# Designing a nanobody against Protein S100

The target is Protein S100 from Amniota; the sequence shown may be one domain of it. The binder is a nanobody, and both chains are numbered sequentially as shown.

Target sequence: MPTQLEMAMDTMIRIFHRYSCKEGDRFKLNKGELKLLLQRELTEFLSCQKDPQLVDKIMQDLDANKDNEVDFNEFVVMVAALTVACNDYFVEQLKKKGK

Starting binder sequence: EVQLQASGGGLVQPGGSLRLSCAASGILIMFYDMSWYRQAPGKQREVVATITFDGRTDYQDSVEGRFTISRDMAKNTVYLQMNSLKPEDTAVYFCNANSIIHPSREYWGQGTQVTVSS

Backbone model:
Amino acid sequence: MPTQLEMAMDTMIRIFHRYSCKEGDRFKLNKGELKLLLQRELTEFLSCQKDPQLVDKIMQDLDANKDNEVDFNEFVVMVAALTVACNDYFVEQLKKKGK
Amino acid sequence: EVQLQASGGGLVQPGGSLRLSCAASGILIMFYDMSWYRQAPGKQREVVATITFDGRTDYQDSVEGRFTISRDMAKNTVYLQMNSLKPEDTAVYFCNANSIIHPSREYWGQGTQVTVSS
Repeated sequence: MPTQLEMAMDTMIRIFHRYSCKEGDRFKLNKGELKLLLQRELTEFLSCQKDPQLVDKIMQDLDANKDNEVDFNEFVVMVAALTVACNDYFVEQLKKKGK
Repeated sequence: EVQLQASGGGLVQPGGSLRLSCAASGILIMFYDMSWYRQAPGKQREVVATITFDGRTDYQDSVEGRFTISRDMAKNTVYLQMNSLKPEDTAVYFCNANSIIHPSREYWGQGTQVTVSS
């Protein structure tokens, strides 16, 4: 029986493929698929950053790097960076409460 | 368009302090390892300090303990606090961003002059 962390990892893999299989290369997210994934799956999670244009800025960053598609490895790195940013916010809030 | 705007350089006496800023636009620094480099006249450009996307820092031996790299994600800006400045620190300082998502991608700022004169 998988642990909660193992289930979270499996879920992340399944969600990536759910969006990548819709159009084009079944194992890469095009820009439209990635934007939809971020909007539908991560909007509440990303709200800790308090930037309603964050998804648009992420898409602009990807355009600057001239990458039309995101493979699974690149997706995992992106999720890691977003998770670090949200954890930093959580730690900052704990420090304001004296711990 | 990607821009890394470095500022905060100037003329300072030995033992003084300066704080450099690198304001990024067109990218989100949360997706980058950010570094400060410097280049003195006639010398090769060298890395001075790096802050990785996850907040870990690394410093050139000659500046460790005197310089501190930091970042502000809300302002999309990286800083270099330079204390106990020496004439050897005189150089043009450049901000660098290296993508963690696309490691072949990097961006450079125009640089800011730091002069430490005795």

Every structure and every outcome below is computed: a change in binding here is a prediction, and none has been measured.

## 1. Arginine 105 to methionine

The first design makes one replacement in the third binding loop (CDR3), arginine 105 to methionine. It ranks far worse than the starting design, which remains the best design so far. In the starting model, the binder's Arg105 side chain hydrogen-bonds to the backbone of the target's Asn65 and lies against Asn65 and Lys66. With Met105, the model gives no placement reliable enough to read contacts from. Methionine cannot supply arginine's charge or hydrogen bonds, which may contribute, but the contacts alone do not account for so large a predicted loss.

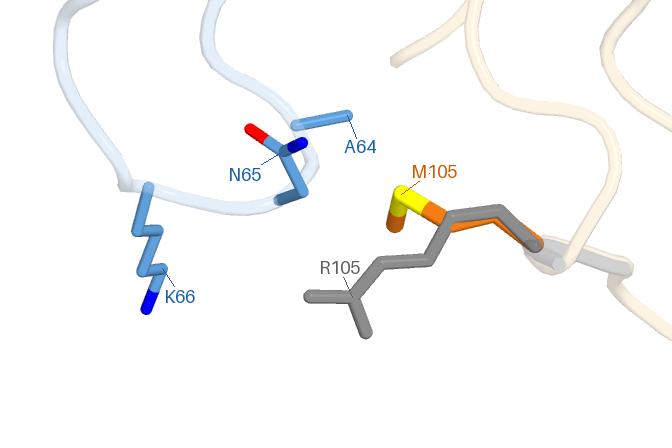
Close-up of arginine 105 to methionine near the target's Ala64, Asn65 and Lys66, with the old side chain in gray, the new one in orange and the target's residues in blue. In every panel, a dashed line is a polar contact in that particular model; the text follows the consensus of the predictions, so the two can differ.

## 2. Isoleucine 27 to arginine

This design changes isoleucine 27 to arginine, in the first binding loop (CDR1). It is predicted to destabilize the complex by a large margin, so the starting design is kept. Ile27 makes only slight contact with the target's Asp61. An arginine might be expected to suit that acidic neighbor, yet the modelled complex has no dependable arrangement. One possible reason is that a long, charged side chain is poorly accommodated where a compact, greasy one sat.

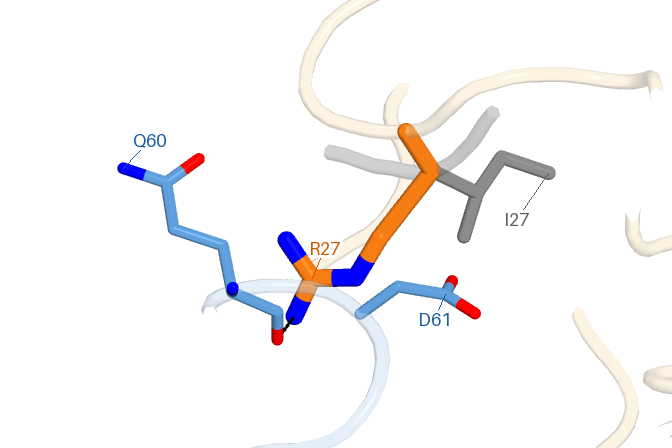
Close-up of isoleucine 27 to arginine, with the target's Gln60 and Asp61.

## 3. Isoleucine 101 to tyrosine

Here the replacement is isoleucine 101 to tyrosine, in CDR3. The design is inferior by the score, again by a wide margin, and is not carried forward. In the best design so far, Ile101 rests against the target's Glu74 and Met78. Once Tyr101 takes its place, the prediction no longer settles on a trustworthy pose, so there are no new contacts to compare. Tyrosine is larger and more polar than isoleucine, and the space beside this helix may not admit it.

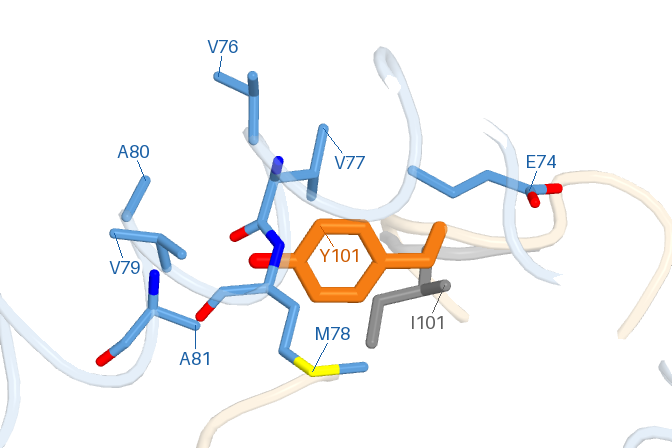
Close-up of isoleucine 101 to tyrosine, the variant laid onto the earlier design's pose, with the target's Glu74, Val76, Val77, Met78, Val79, Ala80 and Ala81.

## 4. Glycine 26 to asparagine

This design replaces glycine 26 with asparagine, at the start of CDR1. It ranks better than the starting design and becomes the best design so far. Gly26 has no side chain to offer and only grazes the target's Gln60, Asp61 and Ala64. Asn26 forms a hydrogen bond to Gln60. The likely benefit is that a small polar side chain can pair with a polar residue on the target's helix, where glycine leaves that chance unused.

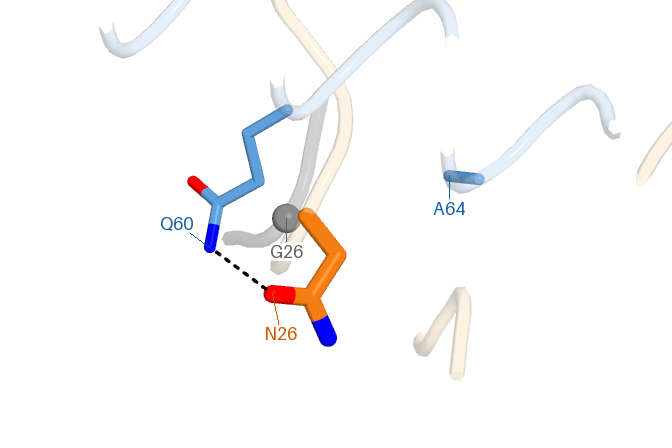
Close-up of glycine 26 to asparagine, with the target's Gln60 and Ala64.

## 5. Histidine 102 to lysine

The next replacement, made on the design carrying Asn26, is histidine 102 to lysine in CDR3. It is expected to be a stronger binder and becomes the new best design so far. His102 lies against the target's Asp67 and Glu74. Lys102 keeps both contacts, adds a salt bridge with Glu74, and hydrogen-bonds through its side chain to the backbone of Glu69. Nearby, the binder's Arg105 gains a salt bridge with Asp67, while Ile101 gives up its packing on Val77. A full positive charge plausibly suits this acidic part of the target better than histidine, which is often neutral.

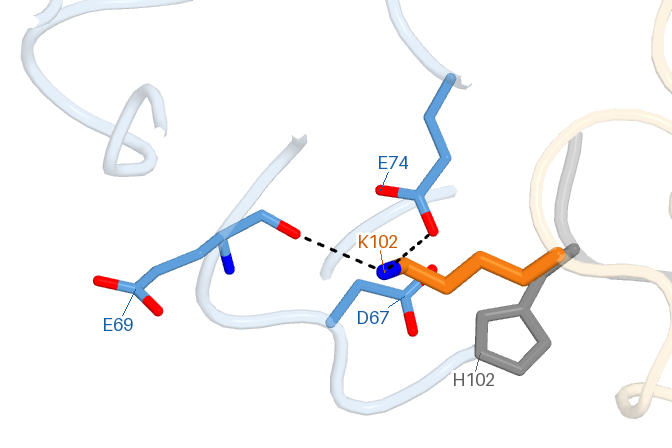
Close-up of histidine 102 to lysine, with the target's Asp67, Glu69 and Glu74.

## 6. Isoleucine 27 to tyrosine and methionine 30 to tyrosine

Two CDR1 replacements come together: isoleucine 27 to tyrosine and methionine 30 to tyrosine. The design ranks far worse, and the best design so far is unchanged. Ile27 packs on the target's Asp61, which Tyr27 hardly meets. Met30 sits against Leu82; Tyr30 instead hydrogen-bonds to Gln49 and leans on Ala85. Elsewhere, the binder's Tyr32 and Arg105 lose their hydrogen bonds to Asn65, and Lys102 loses its packing on Asp67. Two bulky rings may disturb the loop enough to cost these contacts, but the pair does not show which replacement matters more.

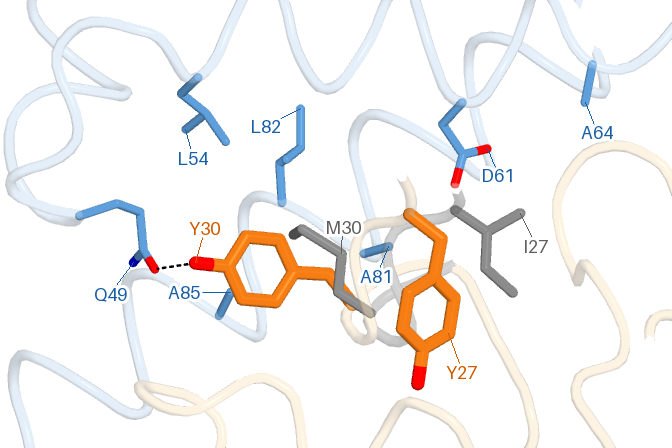
Close-up of isoleucine 27 to tyrosine and methionine 30 to tyrosine, with the target's Gln49, Leu54, Asp61, Ala64, Ala81, Leu82 and Ala85.

## 7. Phenylalanine 53 to tryptophan and aspartate 54 to glycine

This design pairs two replacements in the second binding loop (CDR2): phenylalanine 53 to tryptophan and aspartate 54 to glycine. It scores about level with the best design so far, which stays in place. Phe53 packs on the target's Ala81, and the larger Trp53 spreads over Ala80, Ala81 and Val84. Residue 54 stays at the fringe, near Val84, before and after. Away from this loop, Met30 loses its packing on Leu82 and Arg105 its salt bridge with Asp67. The wider aromatic contact may be offset by those losses.

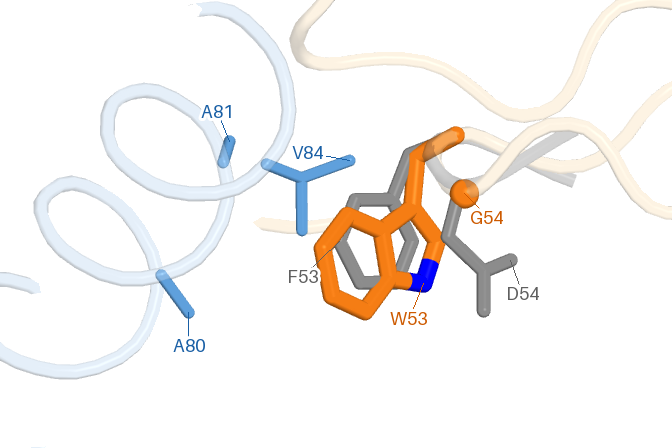
Close-up of phenylalanine 53 to tryptophan and aspartate 54 to glycine, with the target's Ala80, Ala81 and Val84.

## 8. Phenylalanine 53 to serine

At the same CDR2 position, this design changes phenylalanine 53 to serine. It is predicted to destabilize the complex strongly and is set aside. Phe53's packing on the target's Ala81 disappears, and Ser53 holds no lasting contact of its own. The change is also felt in other loops: the binder's Tyr32 loses both its hydrogen bond to Asp61 and its packing there, and Tyr107 no longer packs on Asn65. Serine is probably too small and too polar to replace an aromatic ring against this greasy stretch of helix.

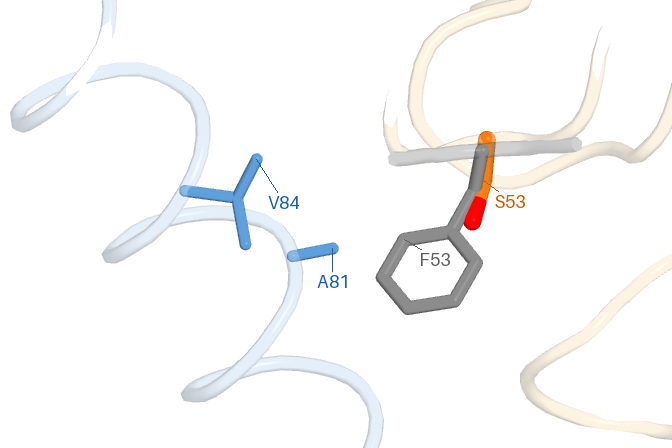
Close-up of phenylalanine 53 to serine, with the target's Ala81 and Val84.

## 9. Leucine 28 to histidine and phenylalanine 53 to glutamate

This design combines leucine 28 to histidine in CDR1 with phenylalanine 53 to glutamate in CDR2. A large predicted loss follows, and the best design so far stands. Leu28 packs on the target's Lys57 and Ile58, while its backbone hydrogen-bonds to Asp61; Phe53 packs on Ala81. With both replaced, the model offers no position for either residue that can be relied on. Each swap puts a polar side chain where a greasy one packs, a plausible cause, though their separate shares are unknown.

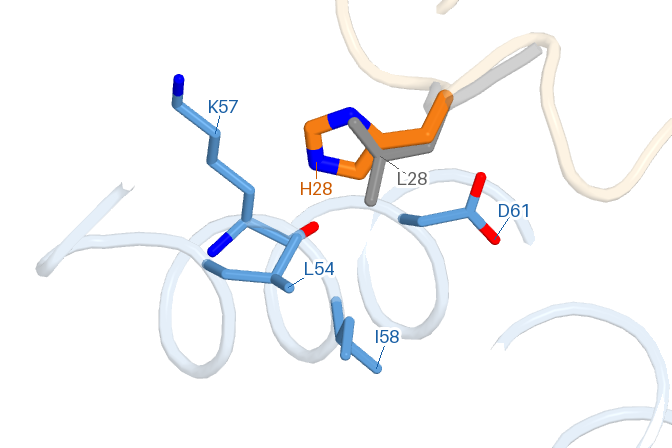
Close-up of leucine 28 to histidine, the variant laid onto the earlier design's pose, with the target's Leu54, Lys57, Ile58 and Asp61.

## 10. Asparagine 98 to arginine

The replacement here is asparagine 98 to arginine, in CDR3. By the score, the design is neither superior nor inferior in any clear way, and it is not adopted. Asn98 has no lasting contact with the target, and neither does Arg98. The even result fits a position that lies outside the modelled interface, where even an added positive charge finds no partner.

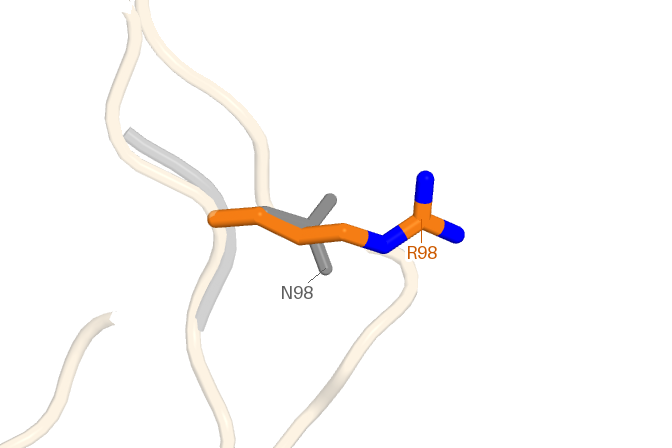
Close-up of asparagine 98 to arginine, where no target residue is close enough to be drawn.

## 11. Isoleucine 27 to leucine and leucine 28 to isoleucine

Two neighbors in CDR1 change together: isoleucine 27 to leucine and leucine 28 to isoleucine. The design is expected to be a weaker binder, so the best design so far is retained. Leu27 only brushes the target's Asp61, where Ile27 packs. Ile28 keeps the backbone hydrogen bond to Asp61 and packs on that residue, but loses Leu28's contact with Lys57 and Ile58. All these side chains are greasy and of similar size, so the difference may lie in their shape; which of the two swaps costs more cannot be told.

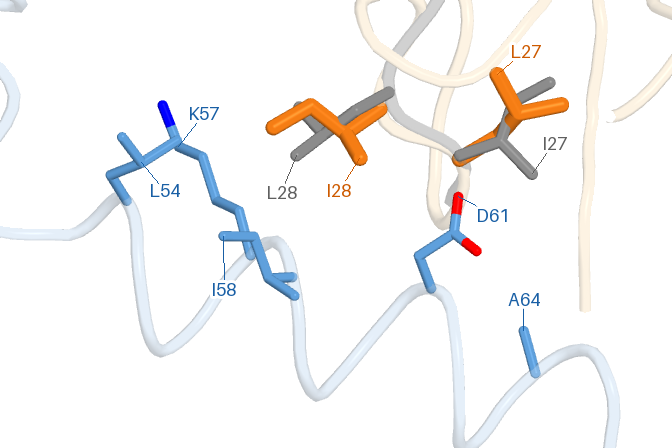
Close-up of isoleucine 27 to leucine and leucine 28 to isoleucine, with the target's Leu54, Lys57, Ile58, Asp61 and Ala64.

## 12. Lysine 102 to serine

This design returns to CDR3 and changes lysine 102 to serine. It ranks far worse and is dropped. Lys102 packs on the target's Asp67 and Glu74, forms a salt bridge with Glu74 and hydrogen-bonds to the backbone of Glu69. Ser102 retains just one hydrogen bond, to Glu74. Serine is short and uncharged, so it probably cannot answer the target's acidic residues as lysine does.

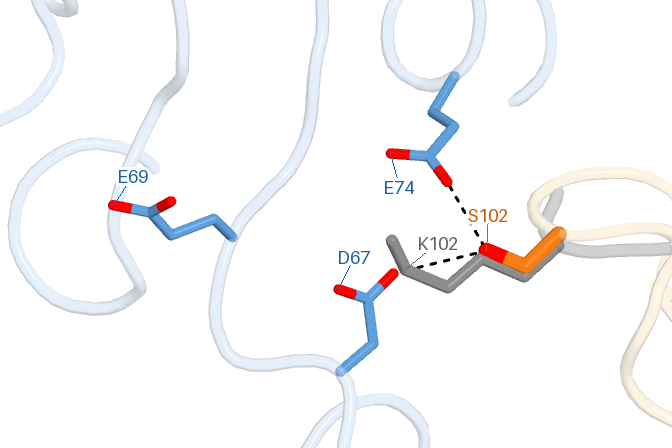
Close-up of lysine 102 to serine, with the target's Asp67, Glu69 and Glu74.

## 13. Arginine 105 to methionine, with Asn26 and Lys102 present

The replacement from the first design, arginine 105 to methionine, is now made on the best design so far. The score barely moves, and the best design so far is kept. Met105 still packs on the target's Asn65, but arginine's hydrogen bond to the backbone of Asn65 and its salt bridge with Asp67 are gone. On the starting design the same change carries a large predicted loss. The background now includes Asn26 and Lys102; perhaps the lysine's charge makes Arg105 less necessary, though no design isolates that effect.

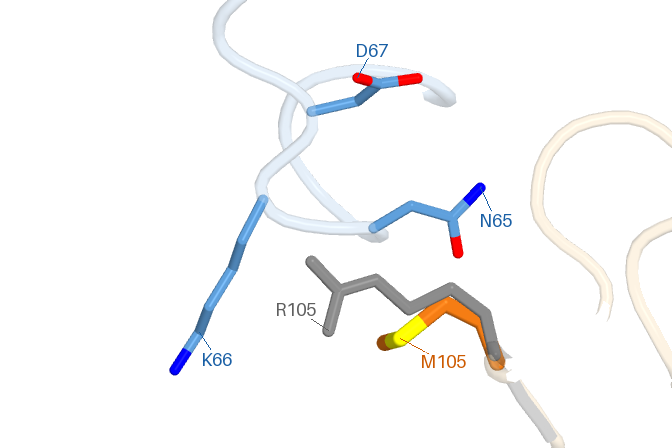
Close-up of arginine 105 to methionine, with the target's Asn65, Lys66 and Asp67.

## 14. Isoleucine 27 to arginine and arginine 105 to serine

This design joins isoleucine 27 to arginine in CDR1 with arginine 105 to serine in CDR3. It is far inferior by the score, and nothing is carried forward. Arg27 does find partners: its side chain hydrogen-bonds to the backbone of the target's Ala64 and to Asn65, and packs on Ala64. Ser105, by contrast, scarcely reaches Asn65, and the binder's Tyr107 loses its packing there. The new contacts at position 27 do not explain the poor rank, and the pair leaves the blame unassigned, although arginine 27 alone also fares badly on the starting design.

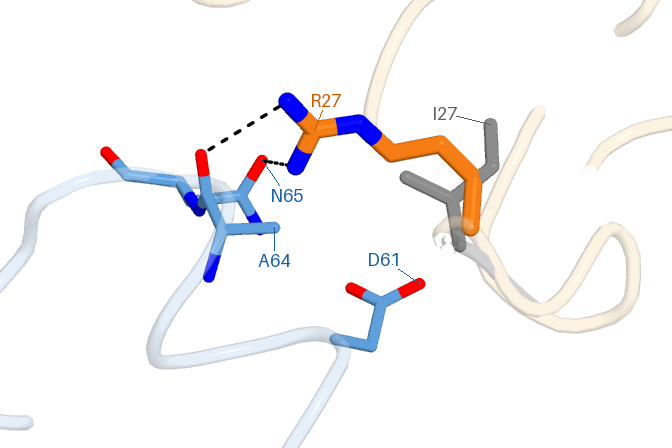
Close-up of isoleucine 27 to arginine, with the target's Asp61, Ala64 and Asn65.

## 15. Tyrosine 32 to histidine and arginine 105 to methionine

Here tyrosine 32 to histidine in CDR1 accompanies arginine 105 to methionine in CDR3. The design ranks better, and both replacements pass into the new best design so far. Directly, contacts are lost: Tyr32 hydrogen-bonds to the target's Asp61 and Asn65, whereas His32 just skims Asp61, and Met105 keeps only packing on Asn65. Tyr107 lets go of Asn65 as well, and Lys102 no longer packs on Asp67. In return, Asn26 packs on Gln60, Phe31 on Asp61 and Ile101 on Leu62. Since methionine 105 alone leaves the score about level, the predicted gain depends on histidine 32, alone or in combination. The smaller ring may let neighboring residues settle closer.

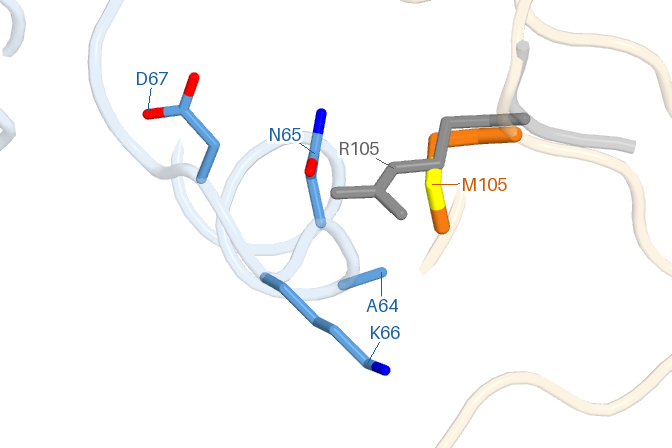
Close-up of arginine 105 to methionine, with the target's Ala64, Asn65, Lys66 and Asp67.

## 16. Isoleucine 101 to proline

This design changes isoleucine 101 to proline, in CDR3. It is predicted to be a much weaker binder, and the best design so far is left as it is. Ile101 packs on the target's Leu62, Glu74 and Met78. With Pro101, the model cannot place the interface with any assurance. Proline is rigid and offers less greasy surface than isoleucine, either of which could upset the loop.

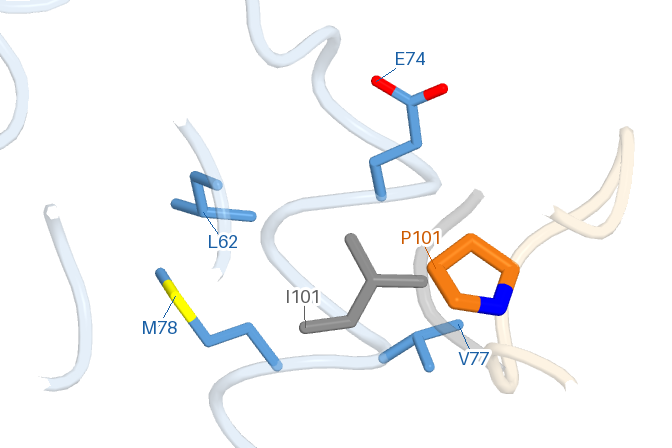
Close-up of isoleucine 101 to proline, the variant laid onto the earlier design's pose, with the target's Leu62, Glu74, Val77 and Met78.

## The final design

The overall best is the fifteenth design, which carries asparagine 26, histidine 32, lysine 102 and methionine 105. It ranks far better than the starting design, and its modelled interface is held with moderate confidence.

Final binder sequence: EVQLQASGGGLVQPGGSLRLSCAASNILIMFHDMSWYRQAPGKQREVVATITFDGRTDYQDSVEGRFTISRDMAKNTVYLQMNSLKPEDTAVYFCNANSIIKPSMEYWGQGTQVTVSS

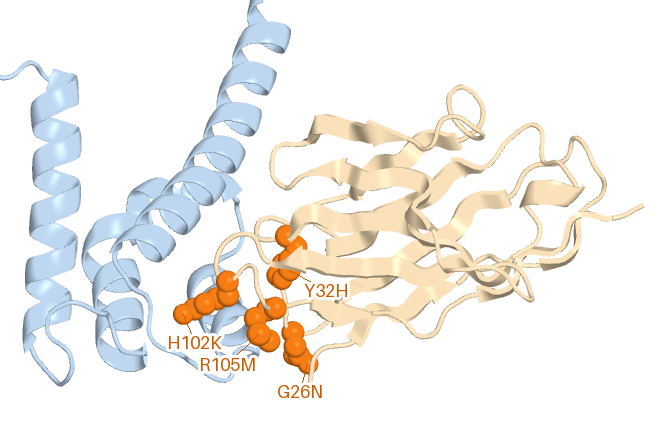
The whole final complex, with the target in pale blue, the binder in pale orange and the side chains that differ from the start as orange spheres.

## What this target wants from a binder

The predictions favor a greasy core with a positive charge beside it. Phe31 packs on the target's Ile58, Asp61, Met78, Ala81 and Leu82, and Ile100 on Val77; neither is varied, so their importance is inferred from contacts alone. Position 53 favors an aromatic side chain against Ala81: tryptophan, tried with glycine 54, holds level, while serine costs a great deal. Glutamate there also fares badly, but only alongside histidine 28.

Position 101 favors isoleucine, since both tyrosine and proline bring large predicted losses. Positions 27 and 28 favor the original isoleucine and leucine. Arginine 27 fails alone, while the other changes at these two positions come in pairs and give less certain lessons.

Position 102 favors lysine, which meets the acidic Asp67 and Glu74 and the backbone of Glu69; histidine ranks lower and serine much lower. Position 26 favors asparagine over glycine, with Gln60 as its partner.

Position 105 depends on its surroundings: methionine is costly in the starting design but tolerated once asparagine 26 and lysine 102 are present. Histidine 32 helps in company with methionine 105 and is untested alone. Position 98 makes no contact, and changing it to arginine brings no clear gain.

What the predictions advise against is polar or small side chains at position 53, arginine at 27, and loss of the positive charge at 102. They also caution that new contacts are no guarantee of a better rank, as arginine 27 shows.